# Side-chain edits to a minibinder against a DinB-like protein

The site on the DinB-like domain-containing protein from Sporidiobolaceae posed a problem of mixed chemistry. Its largely helical surface placed nonpolar side chains beside acidic and basic ones, so a binder had to cover the former while leaving the charges either paired or exposed to water.

Target sequence: MAGIAAAEGIANAVNDSDNPSEVLYLVACHFLSQLENLLQTSVVTDYHLTFTSKLSPGSTIGKHIRHLVDHYRLLLEGLKHSNASSSSSSSSSQPPLLVDYDVRTRNQEAETSHAACLESVRILRDRITQETGEGKAVDPERIVRLKATTPVQVEVGTTFARELWFASFHAVHHFALLRVIATGELGLDVAKDFGVAPSTLVHRQEDKEESKGLSKL

Starting 88-residue minibinder: MSKLQIKQEQKIISEILDLLFKAYRAKRKSKNPKAYRKLIRKAMFKLNKLQRELRKAKSDEERKEILKKAKDLKKEVKSELKKLKEKD

Here is the predicted structure of the unmutated complex.
């Protein structure tokens, strides 16, 4: 039993049809679709975006949305920049992605204008969908060098899959705060599944089928 | 723009994505994972095209036509997923 499960795991890894970037893009699309729905049905005005939270001082819905969008965007812009400057014909390895989450190319209009905020979410969703739909899977182990500003400037090594995963984990944090401000402080009606990870929406019937399949082996 | 129409559009998009997560889970335990990946990629491409059409739509009539295409996409994905799972 254990040896068979390990052999199947190895066969799946060799098959390489399980690119973790694929599912991580689906997760991103899930959360961005929820965010677009929030902006079209609940948080629908500039006032809603700019309301300053009393529970999280200095925080607004618009700022939370811009921060989560920028986190995804800066990662994907690192990919675009690296691909544009890479023209190696003799190298089998890809150069590291350079990512700086502190870049000052922020879109301040998206924090305060509902139309700009919604547009920023839509642009990001389109970019991520394009990445999944074209079969140009990014190597999930692609090295990413993060610039960090601390007492001293350093570069921290990570991978594309780890950063894409973190962008969604980071978004979940913002979604929790968005719900608190929207429902708790503004009294808005927010979808019950807002901020719920995709795996909790999968029916138990699929899990039962998986168990039965393994038993028959 | 009607809140009901927006909710219907968002609901169908969410349902298609849910089917794609189911397809991903089925892929992980499948003898033919490439077929599931192809389904996911094709569906994501079609979904993106439909969402872009929704953003460009100039009338409620156009939006209703696109919603119909989205419902057809959902049926297509569900049917193809069922066929792939039966072959496993």
């Amino acid at each position: 039993m254990a040896g068979i499960a390990a052999a199947e795991g190895i066969a799946n890894a060799v098959n390489d049809s399980d690119n973790p970037s694929e599912v991580l893009y689906l997760v991103a699309c899930h959360f961005l679709s929820q965010l677009e729905n929030l902006l079209q049905t609940s948080v629908v005005t500039d006032y809603h975006l700019t309301f300053t939270s009393k529970l999280s001082p200095g925080s607004t819905i618009g700022k939370h949305i811009r921060h989560l969008v920028d986190h995804y965007r800066l990662l994907l812009e690192g990919l675009k920049h690296s691909n544009a400057s890479s023209s190696s014909s003799s190298s089998s390895s890809q150069p590291p992605l350079l990512v700086d989450y502190d870049v000052r190319t922020r879109n301040q209009e998206a924090e305060t204008s509902h139309a700009a905020c919604l547009e920023s979410v839509r642009i990001l969703r389109d970019r991520i969908t394009q990445e999944t739909g074209e079969g140009k899977a990014v190597d999930p182990e692609r090295i990413v060098r993060l610039k960090a500003t601390t007492p001293v400037q350093v570069e921290v090594g990570t991978t594309f899959a780890r950063e894409l995963w973190f962008a969604s984990f980071h978004a979940v944090h913002h979604f929790a705060l968005l719900r608190v401000i929207a429902t708790g402080e503004l009294g808005l009606d927010v979808a019950k599944d807002f901020g719920v990870a995709p795996s909790t929406l999968v029916h138990r019937q699929e899990d039962k089928e998986e168990s039965k399949g393994l038993s028959k082996l | 723009m009607s809140k009901l129409q927006i909710k219907q559009e968002q609901k169908i998009i969410s349902e298609i994505l849910d089917l794609l997560f189911k397809a991903y889970r089925a892929k992980r335990k499948s003898k033919n994972p490439k077929a599931y990946r192809k389904l996911i990629r094709k569906a994501m491409f079609k979904l993106n095209k439909l969402q872009r059409e929704l953003r460009k739509a100039k009338s409620d009539e156009e939006r209703k036509e696109i919603l119909k295409k989205a419902k057809d996409l959902k049926k297509e994905v569900k049917s193809e997923l069922k066929k792939l799972k039966e072959k496993d």

All structures and effects on binding were computed, and none was tested experimentally. Each round edited the parent sequence, meaning the best design up to that point, and edits were carried forward only if they improved on it.

## 1. Ile6Phe

Ile6Phe on the binder decreased predicted affinity relative to the parent sequence. Both side chains lay against target Gln40 from the binder's first helix, so the larger ring found no additional partner. Binder Lys3 gained contact with target Thr41, including a backbone hydrogen bond, which left the decline unexplained.

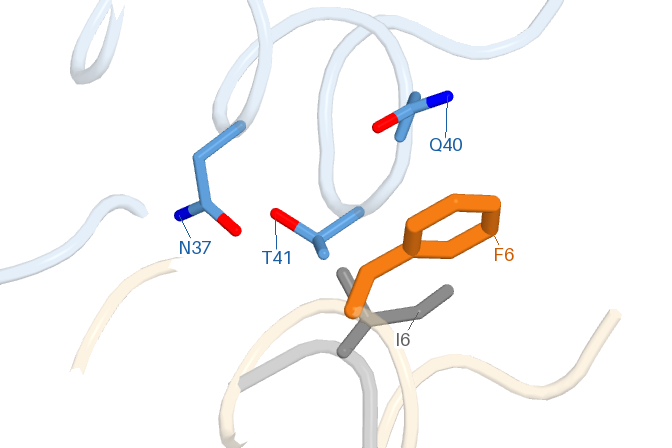
Ile6Phe is shown with the old side chain in gray, the new one in orange, and target Asn37, Gln40 and Thr41 in blue. In every panel, a dashed line is a polar contact in that particular model; the text goes by what most predictions agree on, which may be fewer bonds.

## 2. Arg37Lys

The binder with Arg37Lys was predicted to roughly match the parent sequence. In the second helix, arginine had only grazed target Asp16, Ser17 and Glu22, whereas lysine formed a salt bridge with Glu22. Either positive side chain appeared acceptable beside this acidic patch, and arginine was retained.

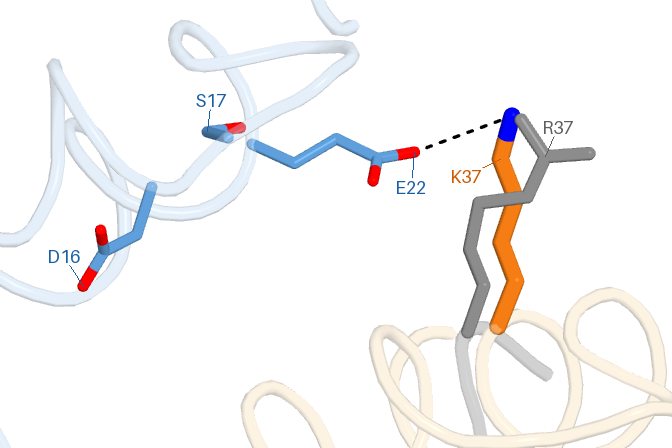
Arg37Lys is shown with target Asp16, Ser17 and Glu22.

## 3. Lys56Phe

Versus the parent sequence, Lys56Phe was predicted to bind far better, and it was carried forward. Neither side chain at this second-helix position made a persistent target contact. Elsewhere, binder Phe21 reached target Val23, and target Asp126 exchanged a salt bridge with binder Arg55 for a hydrogen bond with binder Asn48. The effect may have been indirect, but the contacts did not explain its size.

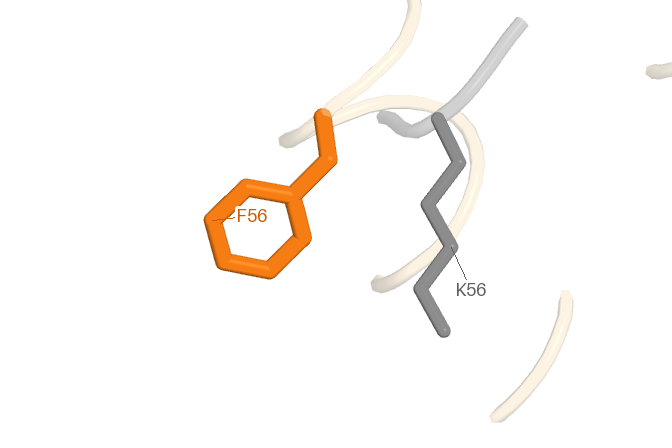
Lys56Phe is shown with no target residue near enough to be drawn.

## 4. Gln51Glu

The Gln51Glu variant was expected to bind the target far less avidly than the parent sequence. Glutamine in the second helix had rested against target Arg125, whereas the variant could not be placed reliably on the target. Because the two side chains are similar in shape, the added charge or lost amide hydrogen-bond donor was probably responsible, despite the nearby arginine.

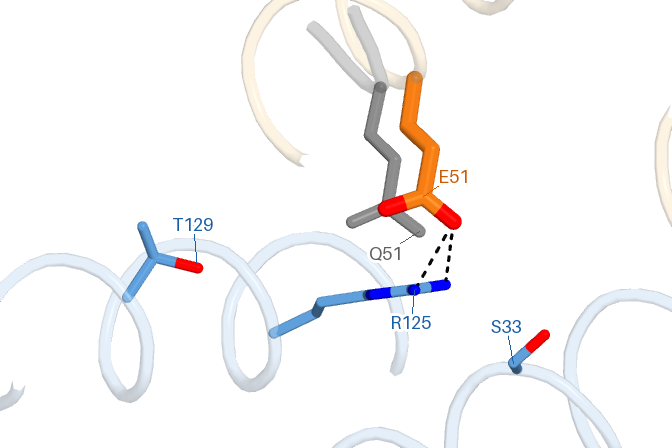
Gln51Glu is shown with target Ser33, Arg125 and Thr129.

## 5. Gln10Phe, Phe21Ile and Gln51Asp

Together, Gln10Phe, Phe21Ile and Gln51Asp greatly decreased predicted affinity relative to the parent sequence. The binder adopted a different pose. Its position 10 left target Ser33 and Asn37 for a largely nonpolar patch including Phe31, Trp165 and Phe169. Position 21 moved from the surface around target Leu26 to Ala176, and position 51 from target Arg125 to Phe169 and His173. The new packing apparently did not compensate for the original interface, although no single edit could be blamed.

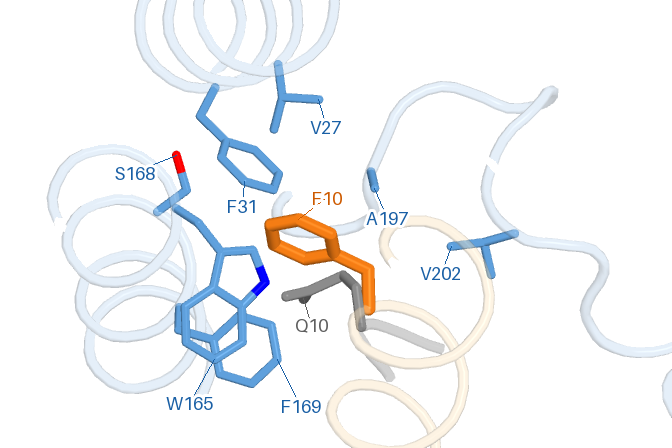
Gln10Phe is shown with the old binder laid onto the new pose, among target residues including Phe31, Trp165 and Phe169.

## 6. Lys3Arg, Lys22Glu and Gln51Asp

The binder with Lys3Arg, Lys22Glu and Gln51Asp was predicted to underperform the parent sequence severely. Binder Lys3 had brushed target Thr41, while Lys22 and Gln51 had met target Thr200 and Arg125, respectively. No dependable binding arrangement emerged. This fitted an intolerance of acid at position 51, but the other edits may have contributed.

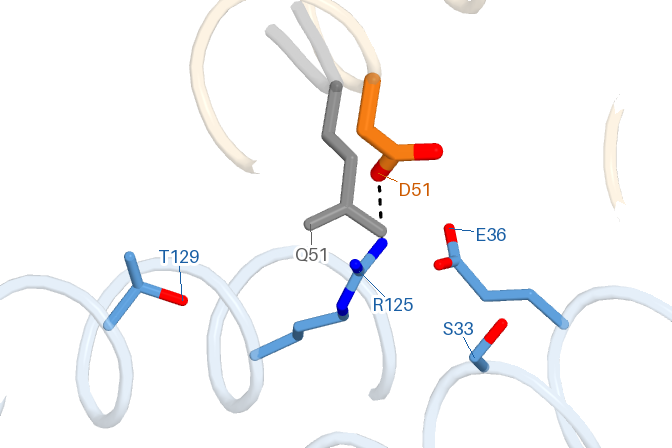
Gln51Asp is shown with target Ser33, Glu36, Arg125 and Thr129.

## 7. Phe21Tyr

Versus the parent sequence, Phe21Tyr was predicted to bind far worse. This first-helix phenylalanine had nestled against target Val23, Leu26, Val27, His30 and Pro198. Tyrosine kept all but Val23 and hydrogen-bonded to the backbone of Leu26 and Val27, while binder Met44 and Asn48 lost contacts. Accommodating the hydroxyl may have cost more in desolvation and packing than those bonds returned.

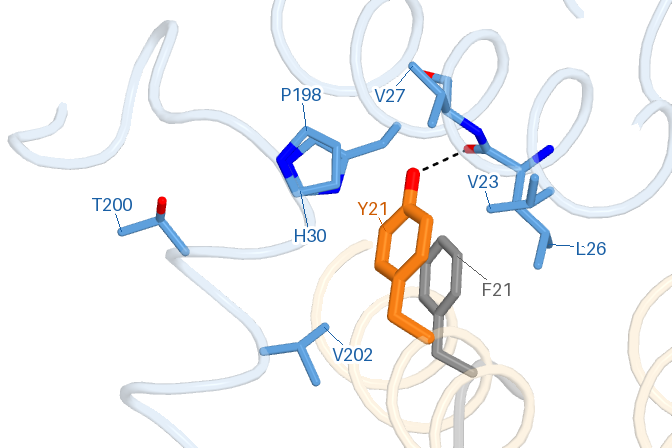
Phe21Tyr is shown with target residues including Val23, Leu26, Val27, His30 and Pro198.

## 8. Met44His

The Met44His variant was expected to bind much less avidly than the parent sequence. From the second helix, methionine had spanned target Leu26, Cys29, Thr129 and Thr132, whereas histidine reached only Tyr25 and Leu26. A rigid, polar ring probably could not fill this space as a flexible, nonpolar chain had.

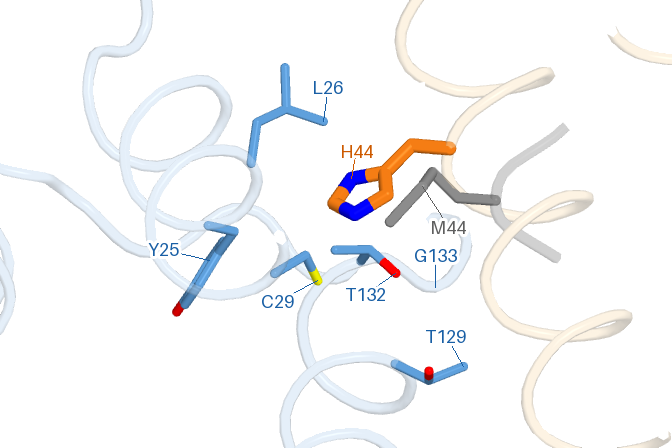
Met44His is shown with target Tyr25, Leu26, Cys29, Thr129, Thr132 and Gly133.

## 9. Arg37Asp

Arg37Asp on the binder lowered predicted affinity relative to the parent sequence. A glancing contact with target Glu22 became a close approach of two negative charges, and binder Arg41, Met44 and Asn48 each lost a contact. Repulsion was a plausible cause, consistent with the earlier tolerance of lysine.

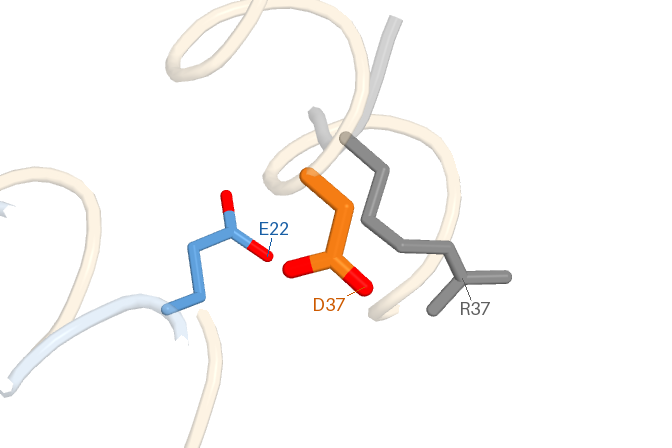
Arg37Asp is shown with target Glu22.

## 10. Phe21Thr

The binder with Phe21Thr was predicted to fall far short of the parent sequence. The ring had covered the surface around target Leu26, Val27 and His30, and without it the binder's placement became uncertain. Threonine was probably too small and polar to substitute.

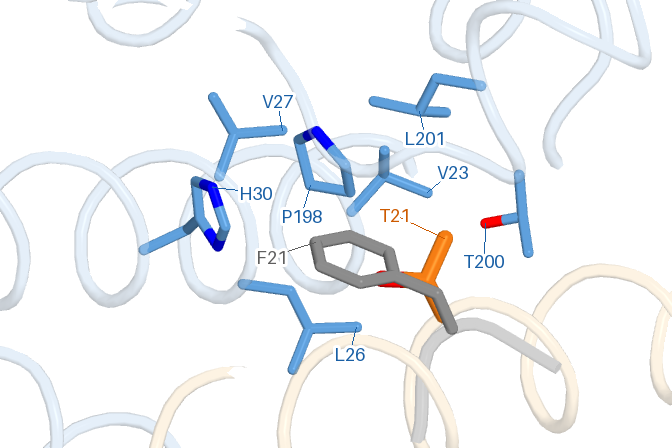
Phe21Thr is shown with target residues including Leu26, Val27 and His30.

## 11. Ile13Ala

Versus the parent sequence, Ile13Ala was predicted to bind worse. Isoleucine in the first helix had only skimmed target Ser33, and alanine made no lasting contact. Among other shifts, binder Met44 lost its packing against target Cys29 and Thr129, suggesting that isoleucine supported neighboring interface residues.

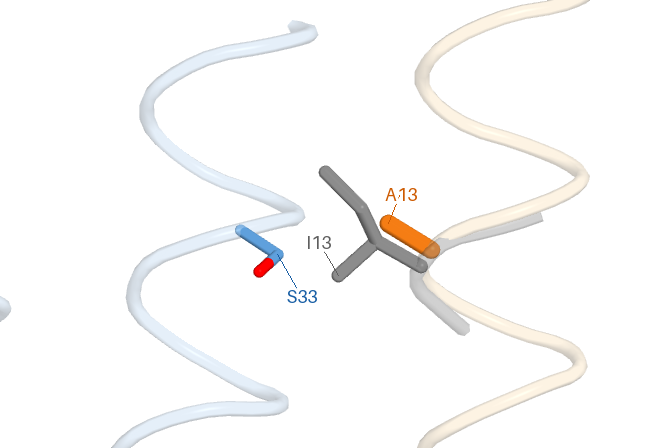
Ile13Ala is shown with target Ser33.

## 12. Lys3Leu, Lys27Tyr and Met44Gln

The variant combining Lys3Leu, Lys27Tyr and Met44Gln was expected to bind far less avidly than the parent sequence. It yielded no reliable complex. Binder Lys3 had scarcely met target Thr41, but Lys27 had formed a salt bridge with target Glu22, and Met44 had filled the space between target Leu26 and Thr129. Losing either the charge pair or the nonpolar packing could have mattered, and their effects were not separated.

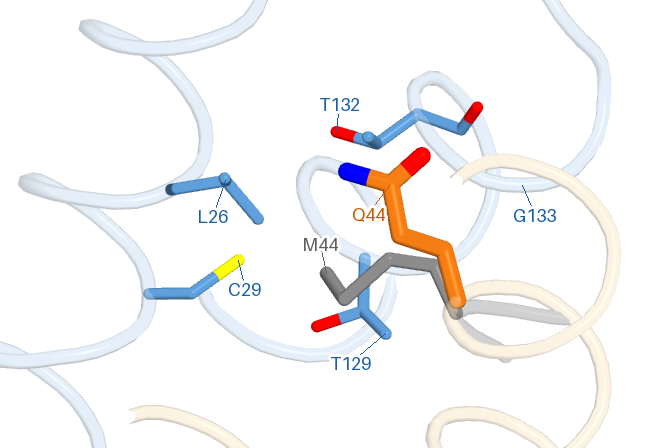
Met44Gln is shown with the variant laid onto the earlier design's pose, beside target Leu26, Cys29, Thr129, Thr132 and Gly133.

## 13. Leu17Phe, Arg25Thr and Arg41Lys

Leu17Phe, Arg25Thr and Arg41Lys together increased predicted affinity relative to the parent sequence, and all were carried forward. In the first helix, Phe17 kept leucine's contacts with target Cys29 and His30 and added Leu26, while Thr25 gave up a hydrogen bond to the backbone of target Thr200. In the second helix, position 41 traded packing against target Gly135 for marginal contact with Thr132, Gly133 and Glu134. Broader nonpolar coverage may have helped, but no edit was tested alone.

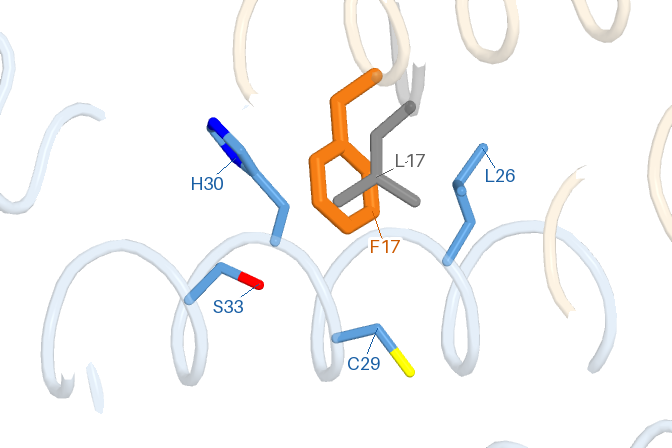
Leu17Phe is shown with target Leu26, Cys29, His30 and Ser33.

## 14. Phe21Ile

The binder with Phe21Ile was predicted to underperform the parent sequence by a wide margin. The pose shifted, and contacts with target Val23, Leu26, Val27 and His30 gave way to Pro198 alone. Hydrophobicity by itself thus seemed insufficient without the ring's reach and flat shape.

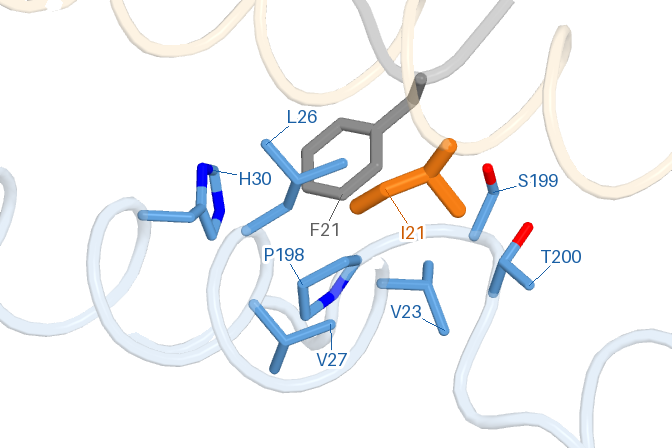
Phe21Ile is shown with target residues including Val23, Leu26, Val27, His30 and Pro198.

## 15. Arg55Tyr

Versus the parent sequence, Arg55Tyr was predicted to bind better, and it was kept. This second-helix arginine had formed salt bridges with target Glu119 and Asp126 but lay against the like charge of Arg122. Tyrosine packed along target Leu118, Glu119 and Arg122 and hydrogen-bonded to Glu119. Wider packing and less local repulsion probably outweighed the lost salt bridges, although binder Arg52 now approached target Arg122.

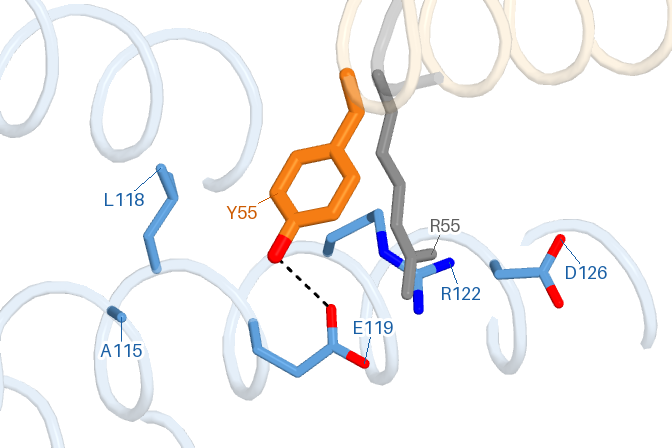
Arg55Tyr is shown with target Ala115, Leu118, Glu119, Arg122 and Asp126.

## Final design and predicted preferences

The best design carried Leu17Phe, Arg25Thr, Arg41Lys, Arg55Tyr and Lys56Phe. It was predicted to bind far better than the starting design, with a confidently modeled interface.

Final sequence: MSKLQIKQEQKIISEIFDLLFKAYTAKRKSKNPKAYRKLIKKAMFKLNKLQRELYFAKSDEERKEILKKAKDLKKEVKSELKKLKEKD

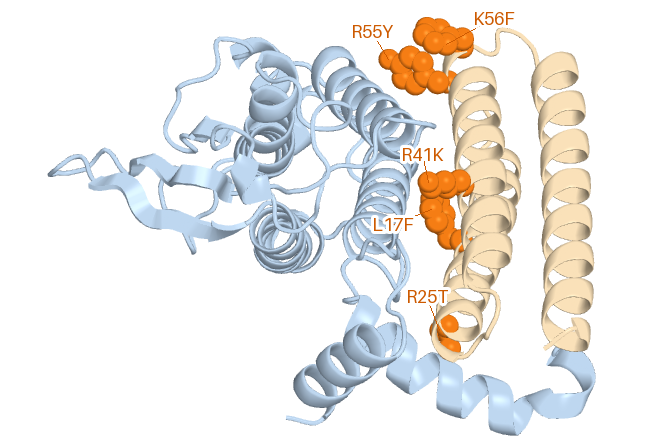
The final complex is shown with the target in pale blue, the binder in pale orange, and side chains that differ from the start as orange spheres.

The predictions favored a nonpolar center in which binder Phe17, Leu20, Phe21 and Met44 surrounded target Leu26. Position 21 called for phenylalanine over tyrosine, threonine or isoleucine, position 44 for methionine over histidine, and position 13 for isoleucine's bulk over alanine. Aromatic residues also suited positions 55 and 56, both of which lay against target Arg122 in the final model.

Around that center, the predictions favored arginine or lysine at binder position 37, facing target Glu22, and neutral glutamine at position 51, between target Ser33 and Arg125. They argued against acidic side chains at either position, and against making the central packing residues smaller or more polar, even in exchange for new hydrogen bonds.